# Nanobody variants against a Penicillium COQ10 START domain protein

The target is a Coenzyme Q-binding protein COQ10 START domain-containing protein from Penicillium: MASHTFSDSKNTTRPTPNIKAKDAIFQIGSSTFISAPPTKTWDALINTSTWPTWNKFIPRVTIVAQPNTTTTDSETPLSPILQNGTRMMFHVLMDPTSPKEKFTDTSLVVTKFEPPSEENGSTGRIVWSSDFEAKDTFSPLLLTAEREHEILAVEGGSEVRNWENQIGYLAYVIRWMFGKQLNDNFELWIGGLKRFAEGDVGENGI

The starting nanobody, numbered sequentially along its chain: QVQLQESGGGLVQAGGSLRLSCAASGSKGPIIYMGWYRQAPGKQREFVAISIGGVEIYAGSVKGRFTISRDNAKNTVYLQMNSLEPEDTAVYYCNVLEGFEQYWGQGTQVTVSA

The two are predicted to dock like this:
Amino acid sequence: MASHTFSDSKNTTRPTPNIKAKDAIFQIGSSTFISAPPTKTWDALINTSTWPTWNKFIPRVTIVAQPNTTTTDSETPLSPILQNGTRMMFHVLMDPTSPKEKFTDTSLVVTKFEPPSEENGSTGRIVWSSDFEAKDTFSPLLLTAEREHEILAVEGGSEVRNWENQIGYLAYVIRWMFGKQLNDNFELWIGGLKRFAEGDVGENGI
Amino acid sequence: QVQLQESGGGLVQAGGSLRLSCAASGSKGPIIYMGWYRQAPGKQREFVAISIGGVEIYAGSVKGRFTISRDNAKNTVYLQMNSLEPEDTAVYYCNVLEGFEQYWGQGTQVTVSA
């Protein structure tokens, strides 16, 4: 099997948990082979403190709430590690090539969180979706977005794919105005993750 | 910076009508949508109506009674509110999306008396 053994993440037949592929107005994605074990690739992805180093598309994340934190413990800094039910704000850099850094904030919640393990064949899966509990999140009629990552064990490393499905009236506008830019940014995402996960494989004992 | 000027609120009796307007100025690019939200005392702000790409979208509670319209030459959105009920009492907020940043008006009070 070639290093890209599963379907291209640009395949528009990929559903996310609550959006069937045929219902998605806008679909984007990227995939690659990463010469690192699934657990190392997974750990790089879910640790948002690493994102400023490799993620040119979404270089900063604010953790809003963690499911394991008591509601009264505001004195302890929230973990930067994603887990099921993490609520966060992505500070999205829509044009990474611009010398003026203009961010668009997007509130999201992790809705599926399945780390790679022996019991699941070293397969990782994480989904995050629009956080409709957040103030100023668009109405579901305007925009619902779901993004999924899959990390699969393959010979020599990991096969990684990620894709996002969007529905709502605003998804037509996003597709029309930003479709090419978002496609390029998804390539920056997966390329950044690849370089980060591979850059330390032999040197740092991961 | 988009600046929003709202007008047209007030007090009416049940069954009456009001027309809200909101003019946007200072936009640097295309205005993606213009619309209205409302917030009644003790409730969360809720969607009312939006005009996007030549499509008008309404909350179920106002469909058939409210009409949104937009004058793109003036960057102005209107909400014609007919058959008003006391449950329509709220502060109505103009909402505009420009460059994927949301802008909000200061709100205009609509009060519907029984």

All structures and binding effects described here are computed predictions, not measurements.

## E101R

What does reversing a charge in the binder's CDR3 do? E101R is predicted to be tolerated, with no clear gain, so the starting design remains the incumbent. Glu101 forms a salt bridge with target Lys102, whereas arginine only grazes target Phe103. Binder Ile52 also loses target Tyr169. That salt bridge appears dispensable.

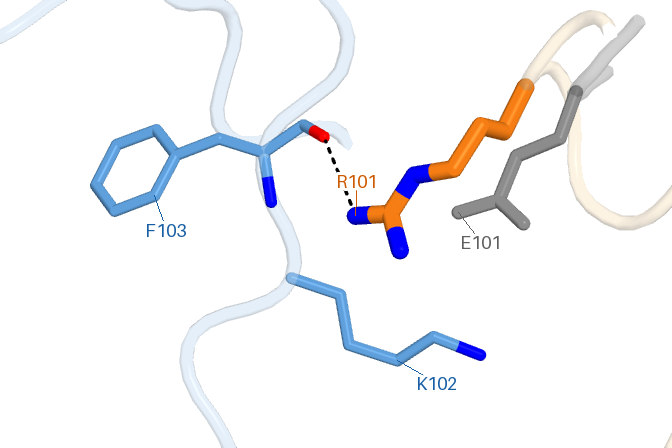
E101R beside target Lys102 and Phe103, with the old side chain gray, the new one orange and target residues blue. Throughout, dashed lines are the polar contacts of just the one model drawn; the text follows the consensus of the predictions, so the two can differ.

## I57V, F100L and E101R

What if E101R accompanies smaller hydrophobic residues in CDR2 and CDR3? This variant outperforms the start in silico and becomes the incumbent. Binder Val57 keeps target Tyr169 and adds Leu141. Leu100 retains target Phe178 but gives up the phenylalanine's contacts with Val173 and Ile174, while Arg101 has no steady partner. The contacts do not single out a cause.

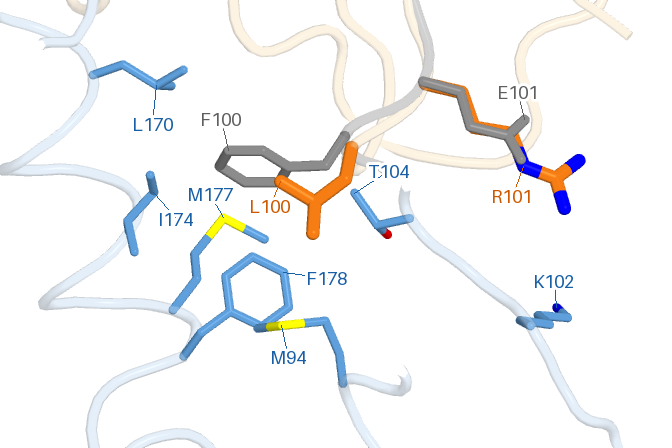
F100L and E101R near target Lys102, Ile174 and Phe178.

## I50L, L100P and R101Q

How does leucine in CDR2 fare alongside proline and glutamine in CDR3? The variant scores far below the incumbent and is dropped. No reliable binding pose emerges to compare with the old packing of binder Ile50 on target Leu142 and binder Leu100 on target Phe178. Proline may distort the loop, but its effect is not isolated.

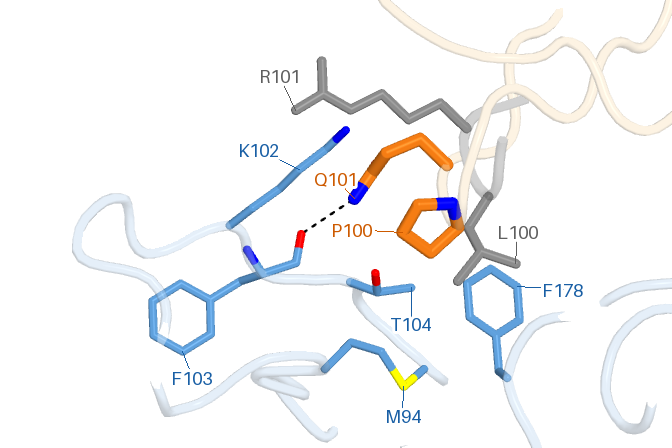
L100P and R101Q near target Phe103, Thr104 and Phe178.

## I52M

Does a longer, unbranched side chain suit this CDR2 position? I52M is predicted to be advantageous and is carried forward. Like isoleucine, binder Met52 rests against target Tyr169 and Leu170, and it also reaches Val173. Binder Phe47 gains target Leu142. Methionine's flexibility may help it fit this hydrophobic helical surface.

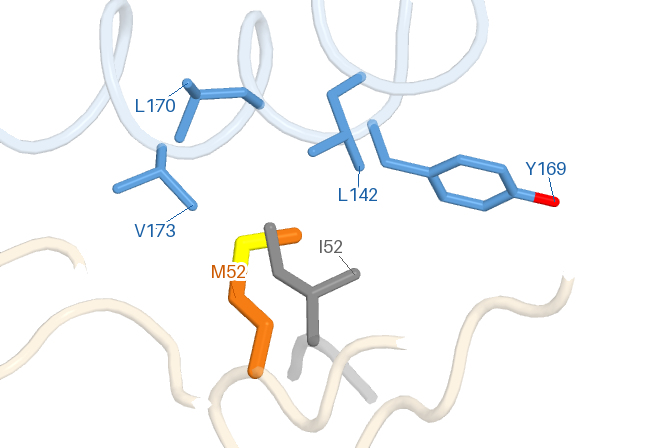
I52M with target Tyr169, Leu170 and Val173.

## K28D, P30I and Y33G

What follows when CDR1 reverses a charge, exchanges a proline and sheds an aromatic ring? The variant scores above the incumbent and replaces it. Binder Lys28 has no steady partner, but Asp28 forms salt bridges with target Lys100 and Lys102. Ile30 gives up proline's contact with target Met177, and Gly33 gives up tyrosine's with target Phe138 and Leu142.

Elsewhere, binder Arg45 gains a hydrogen bond to the backbone of target Lys135 and a salt bridge with Asp136. Binder Leu100 picks up target Leu170, while binder Ile32 leaves target Val173. Better charge pairing may outweigh the lost packing, though the swaps share the credit.

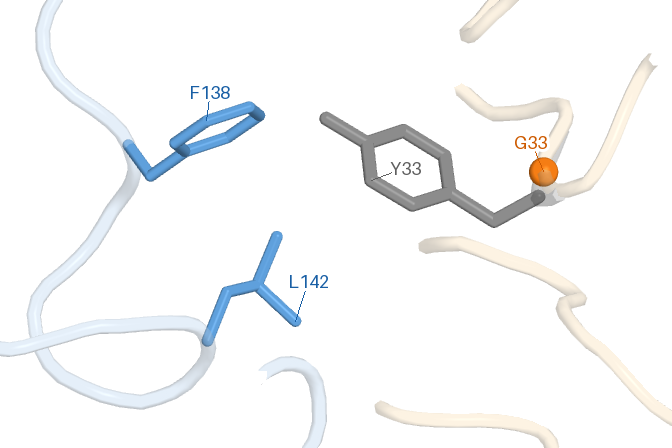
Y33G beside target Phe138 and Leu142.

## V57A, Y58F and E98L

How does trimming CDR2 combine with removing an acid from CDR3? This variant underperforms in silico and is set aside. Binder Ala57 keeps target Tyr169 but loses Leu141 and Leu142, while Phe58, like tyrosine, only brushes target Leu141. Leu98 cannot make glutamate's salt bridge with target Lys102, and binder Arg45 loses its bridge to target Asp136. Both packing and charge losses could contribute.

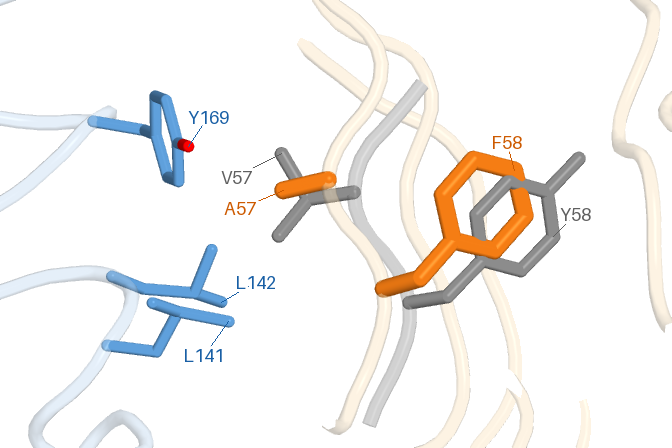
V57A and Y58F near target Leu141, Leu142 and Tyr169.

## D28G, I50L and E98Y

What happens when acids in CDR1 and CDR3 turn neutral and Ile50 becomes leucine? The combination is predicted to be damaging, so the incumbent stays. Binder Leu50 still touches target Leu142. Gly28 and Tyr98, however, lack steady contacts, abandoning the salt bridges to target Lys100 and Lys102. Those losses are the likelier explanation.

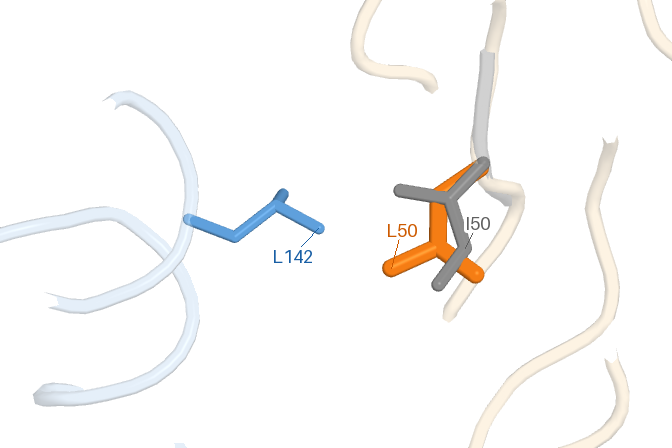
I50L against target Leu142.

## I32V, I50G and G99S

What comes of shrinking binder Ile32 and Ile50 while giving Gly99 a side chain? The variant scores below the incumbent and is not kept. Val32 adds target Val173 and Phe178 to its Met177 contact, and Ser99, like glycine, only skims Phe178. Gly50 loses target Leu142, and binder Met52 shifts from target Tyr169 to Leu142. The gap left at position 50 may unsettle the packing.

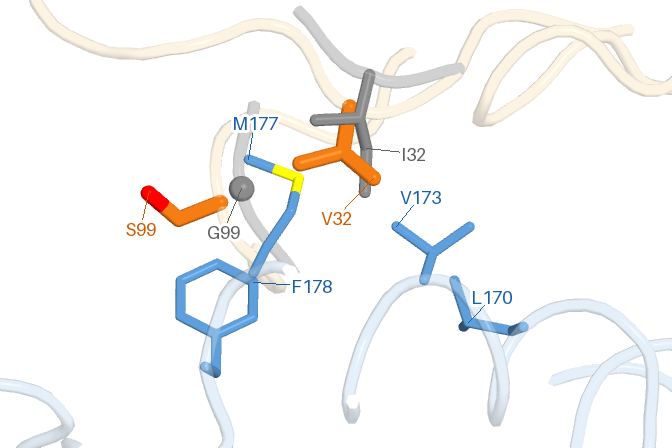
I32V and G99S near target Val173, Met177 and Phe178.

## D28N, E98L and L100A

How does the binder respond to neutral residues at 28 and 98, plus alanine at 100? It underperforms badly in silico, and the incumbent stands. Asn28 and Leu98 lose the salt bridges to the target's lysines. Ala100 touches target Thr104 instead of Leu170, Ile174 and Phe178. Losing electrostatic and hydrophobic contacts together plausibly explains the large drop.

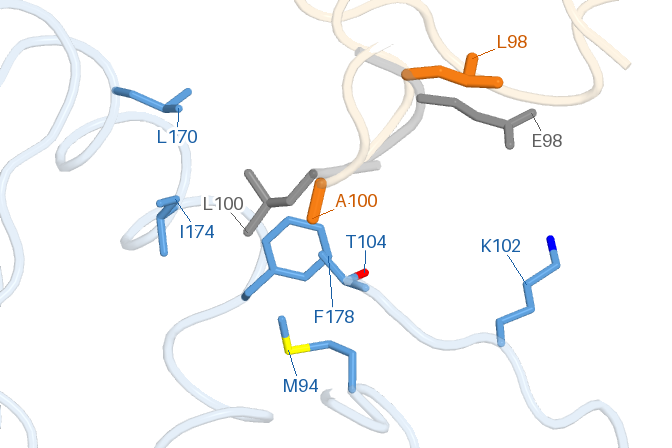
L100A and E98L near target Lys102, Thr104, Ile174 and Phe178.

## L97R

What does arginine do in place of this CDR3 leucine? L97R is predicted to be severely damaging and is discarded. Binder Leu97 lies against target Phe138, while the arginine variant has no dependable pose. A long, charged side chain probably fits poorly in this hydrophobic spot.

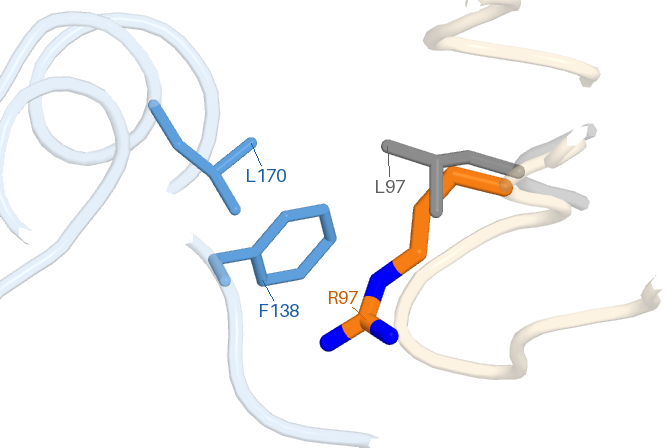
L97R near target Phe138 and Leu170.

## M52L, A59V and L100Y

How do branched residues in CDR2 work with tyrosine in CDR3? This variant falls far below the incumbent in silico and is dropped. Binder Leu52 keeps target Tyr169 and Leu170 and adds Val173, while Val59 loses alanine's faint contact with target Leu141. Tyr100 retains target Ile174 and Phe178 but trades Leu170 for Met94 and Thr104. Binder Arg45 loses its hydrogen bond to target Lys135. These changes do not readily explain so large a fall.

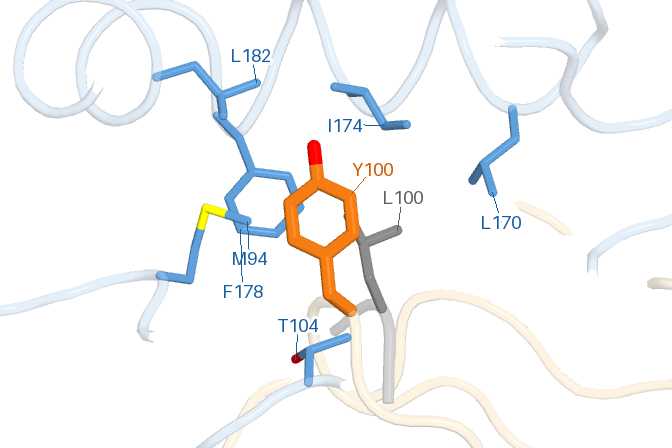
L100Y among target Met94, Thr104, Ile174 and Phe178.

## I50W

What does a bulky ring do at this CDR2 position? I50W scores below the incumbent and is not adopted. Binder Trp50 still meets target Leu142, and binder Ile32 gains target Val173 and Phe178. However, binder Arg45 and Glu98 lose their salt bridges, and binder Leu100 moves from target Leu170 to Met94. The ring may nudge the whole nanobody out of register.

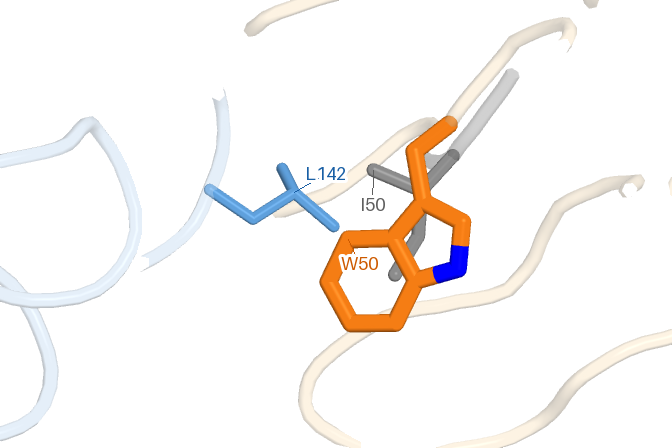
I50W against target Leu142.

## D28E, L97T and R101M

What about a longer acid in CDR1, with threonine and methionine in CDR3? The set is predicted to be damaging, leaving the incumbent in place. Despite its charge, binder Glu28 loses target Lys100 and Lys102, suggesting that geometry matters too. Thr97 keeps target Phe138. Met101 keeps target Thr104 but loses arginine's hydrogen bond to the Phe103 backbone. Binder Arg45 also parts from target Asp136.

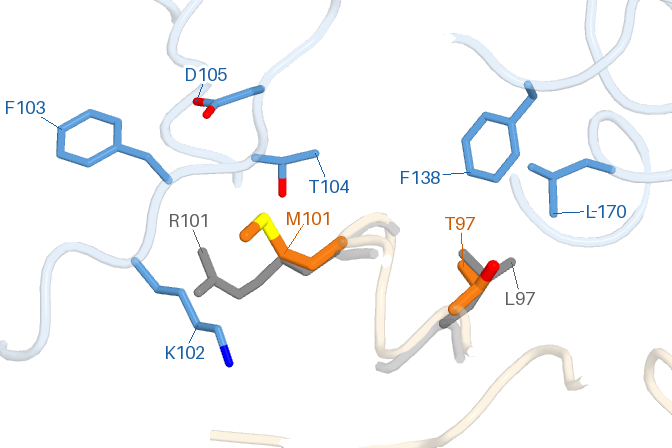
R101M and L97T near target Phe103, Thr104 and Phe138.

## D28Q, I32Y and L100A

How do glutamine and tyrosine in CDR1 combine with alanine in CDR3? The variant scores far below the incumbent and is discarded. It cannot be placed reliably, so its contacts are unknown. The swaps remove binder residues that engage the target's lysines (Asp28), Met177 (Ile32) and the patch around Phe178 (Leu100), and any could be responsible.

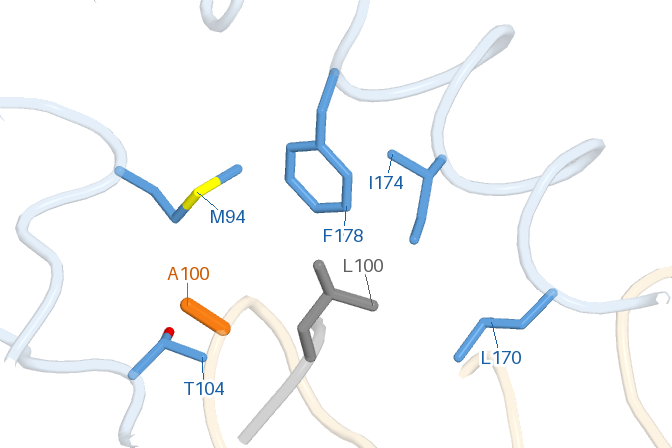
L100A, laid onto the incumbent's pose, near target Leu170, Ile174 and Phe178.

## V55P, L97I and L100F

What does proline in CDR2 do alongside isoleucine and a restored phenylalanine in CDR3? The variant underperforms by a wide margin in silico and is not kept. Binder Pro55 loses valine's slight contact with target Tyr169, Ile97 keeps target Phe138, and Phe100 keeps target Ile174 and Phe178 but loses Leu170. Binder Ile32 and Arg45 lose their partners too, suggesting a wider shift.

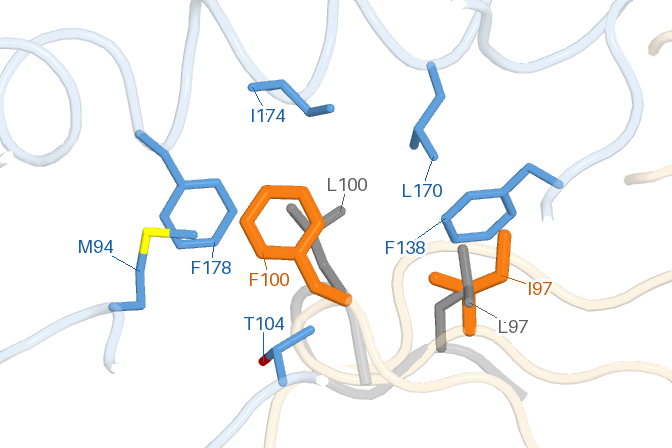
L100F and L97I near target Phe138, Leu170, Ile174 and Phe178.

## The resulting design

The best design carries K28D, P30I, Y33G, I52M, I57V, F100L and E101R. It scores far above the start, with a confidently predicted interface.

Its sequence: QVQLQESGGGLVQAGGSLRLSCAASGSDGIIIGMGWYRQAPGKQREFVAISMGGVEVYAGSVKGRFTISRDNAKNTVYLQMNSLEPEDTAVYYCNVLEGLRQYWGQGTQVTVSA

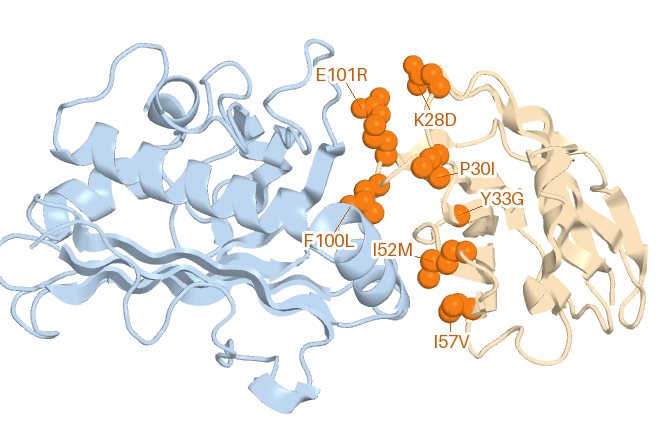
The final complex, with the target pale blue, the binder pale orange and side chains that differ from the start as orange spheres.

## What this target wants from a binder

The predictions favor a hydrophobic center built largely from medium-sized side chains. Binder Ile32, Met52 and Leu100 cover the target's helical residues Tyr169, Leu170, Ile174, Met177 and Phe178. Binder Phe47, Ile50, Val57 and Leu97 cover the target loop bearing Phe138, Leu141 and Leu142.

Around this center, they favor matched charges: binder Asp28 and Glu98 for the target's Lys100 and Lys102 loop, and binder Arg45 for target Asp136. Binder Arg45, Arg101 and Gln102 also hydrogen-bond to the target's backbone.

The clearest swaps to avoid, each tested alone, are arginine at binder position 97 and tryptophan at 50. Replacing Asp28, Glu98 or Leu100 also accompanies poorer predictions, though always alongside other swaps.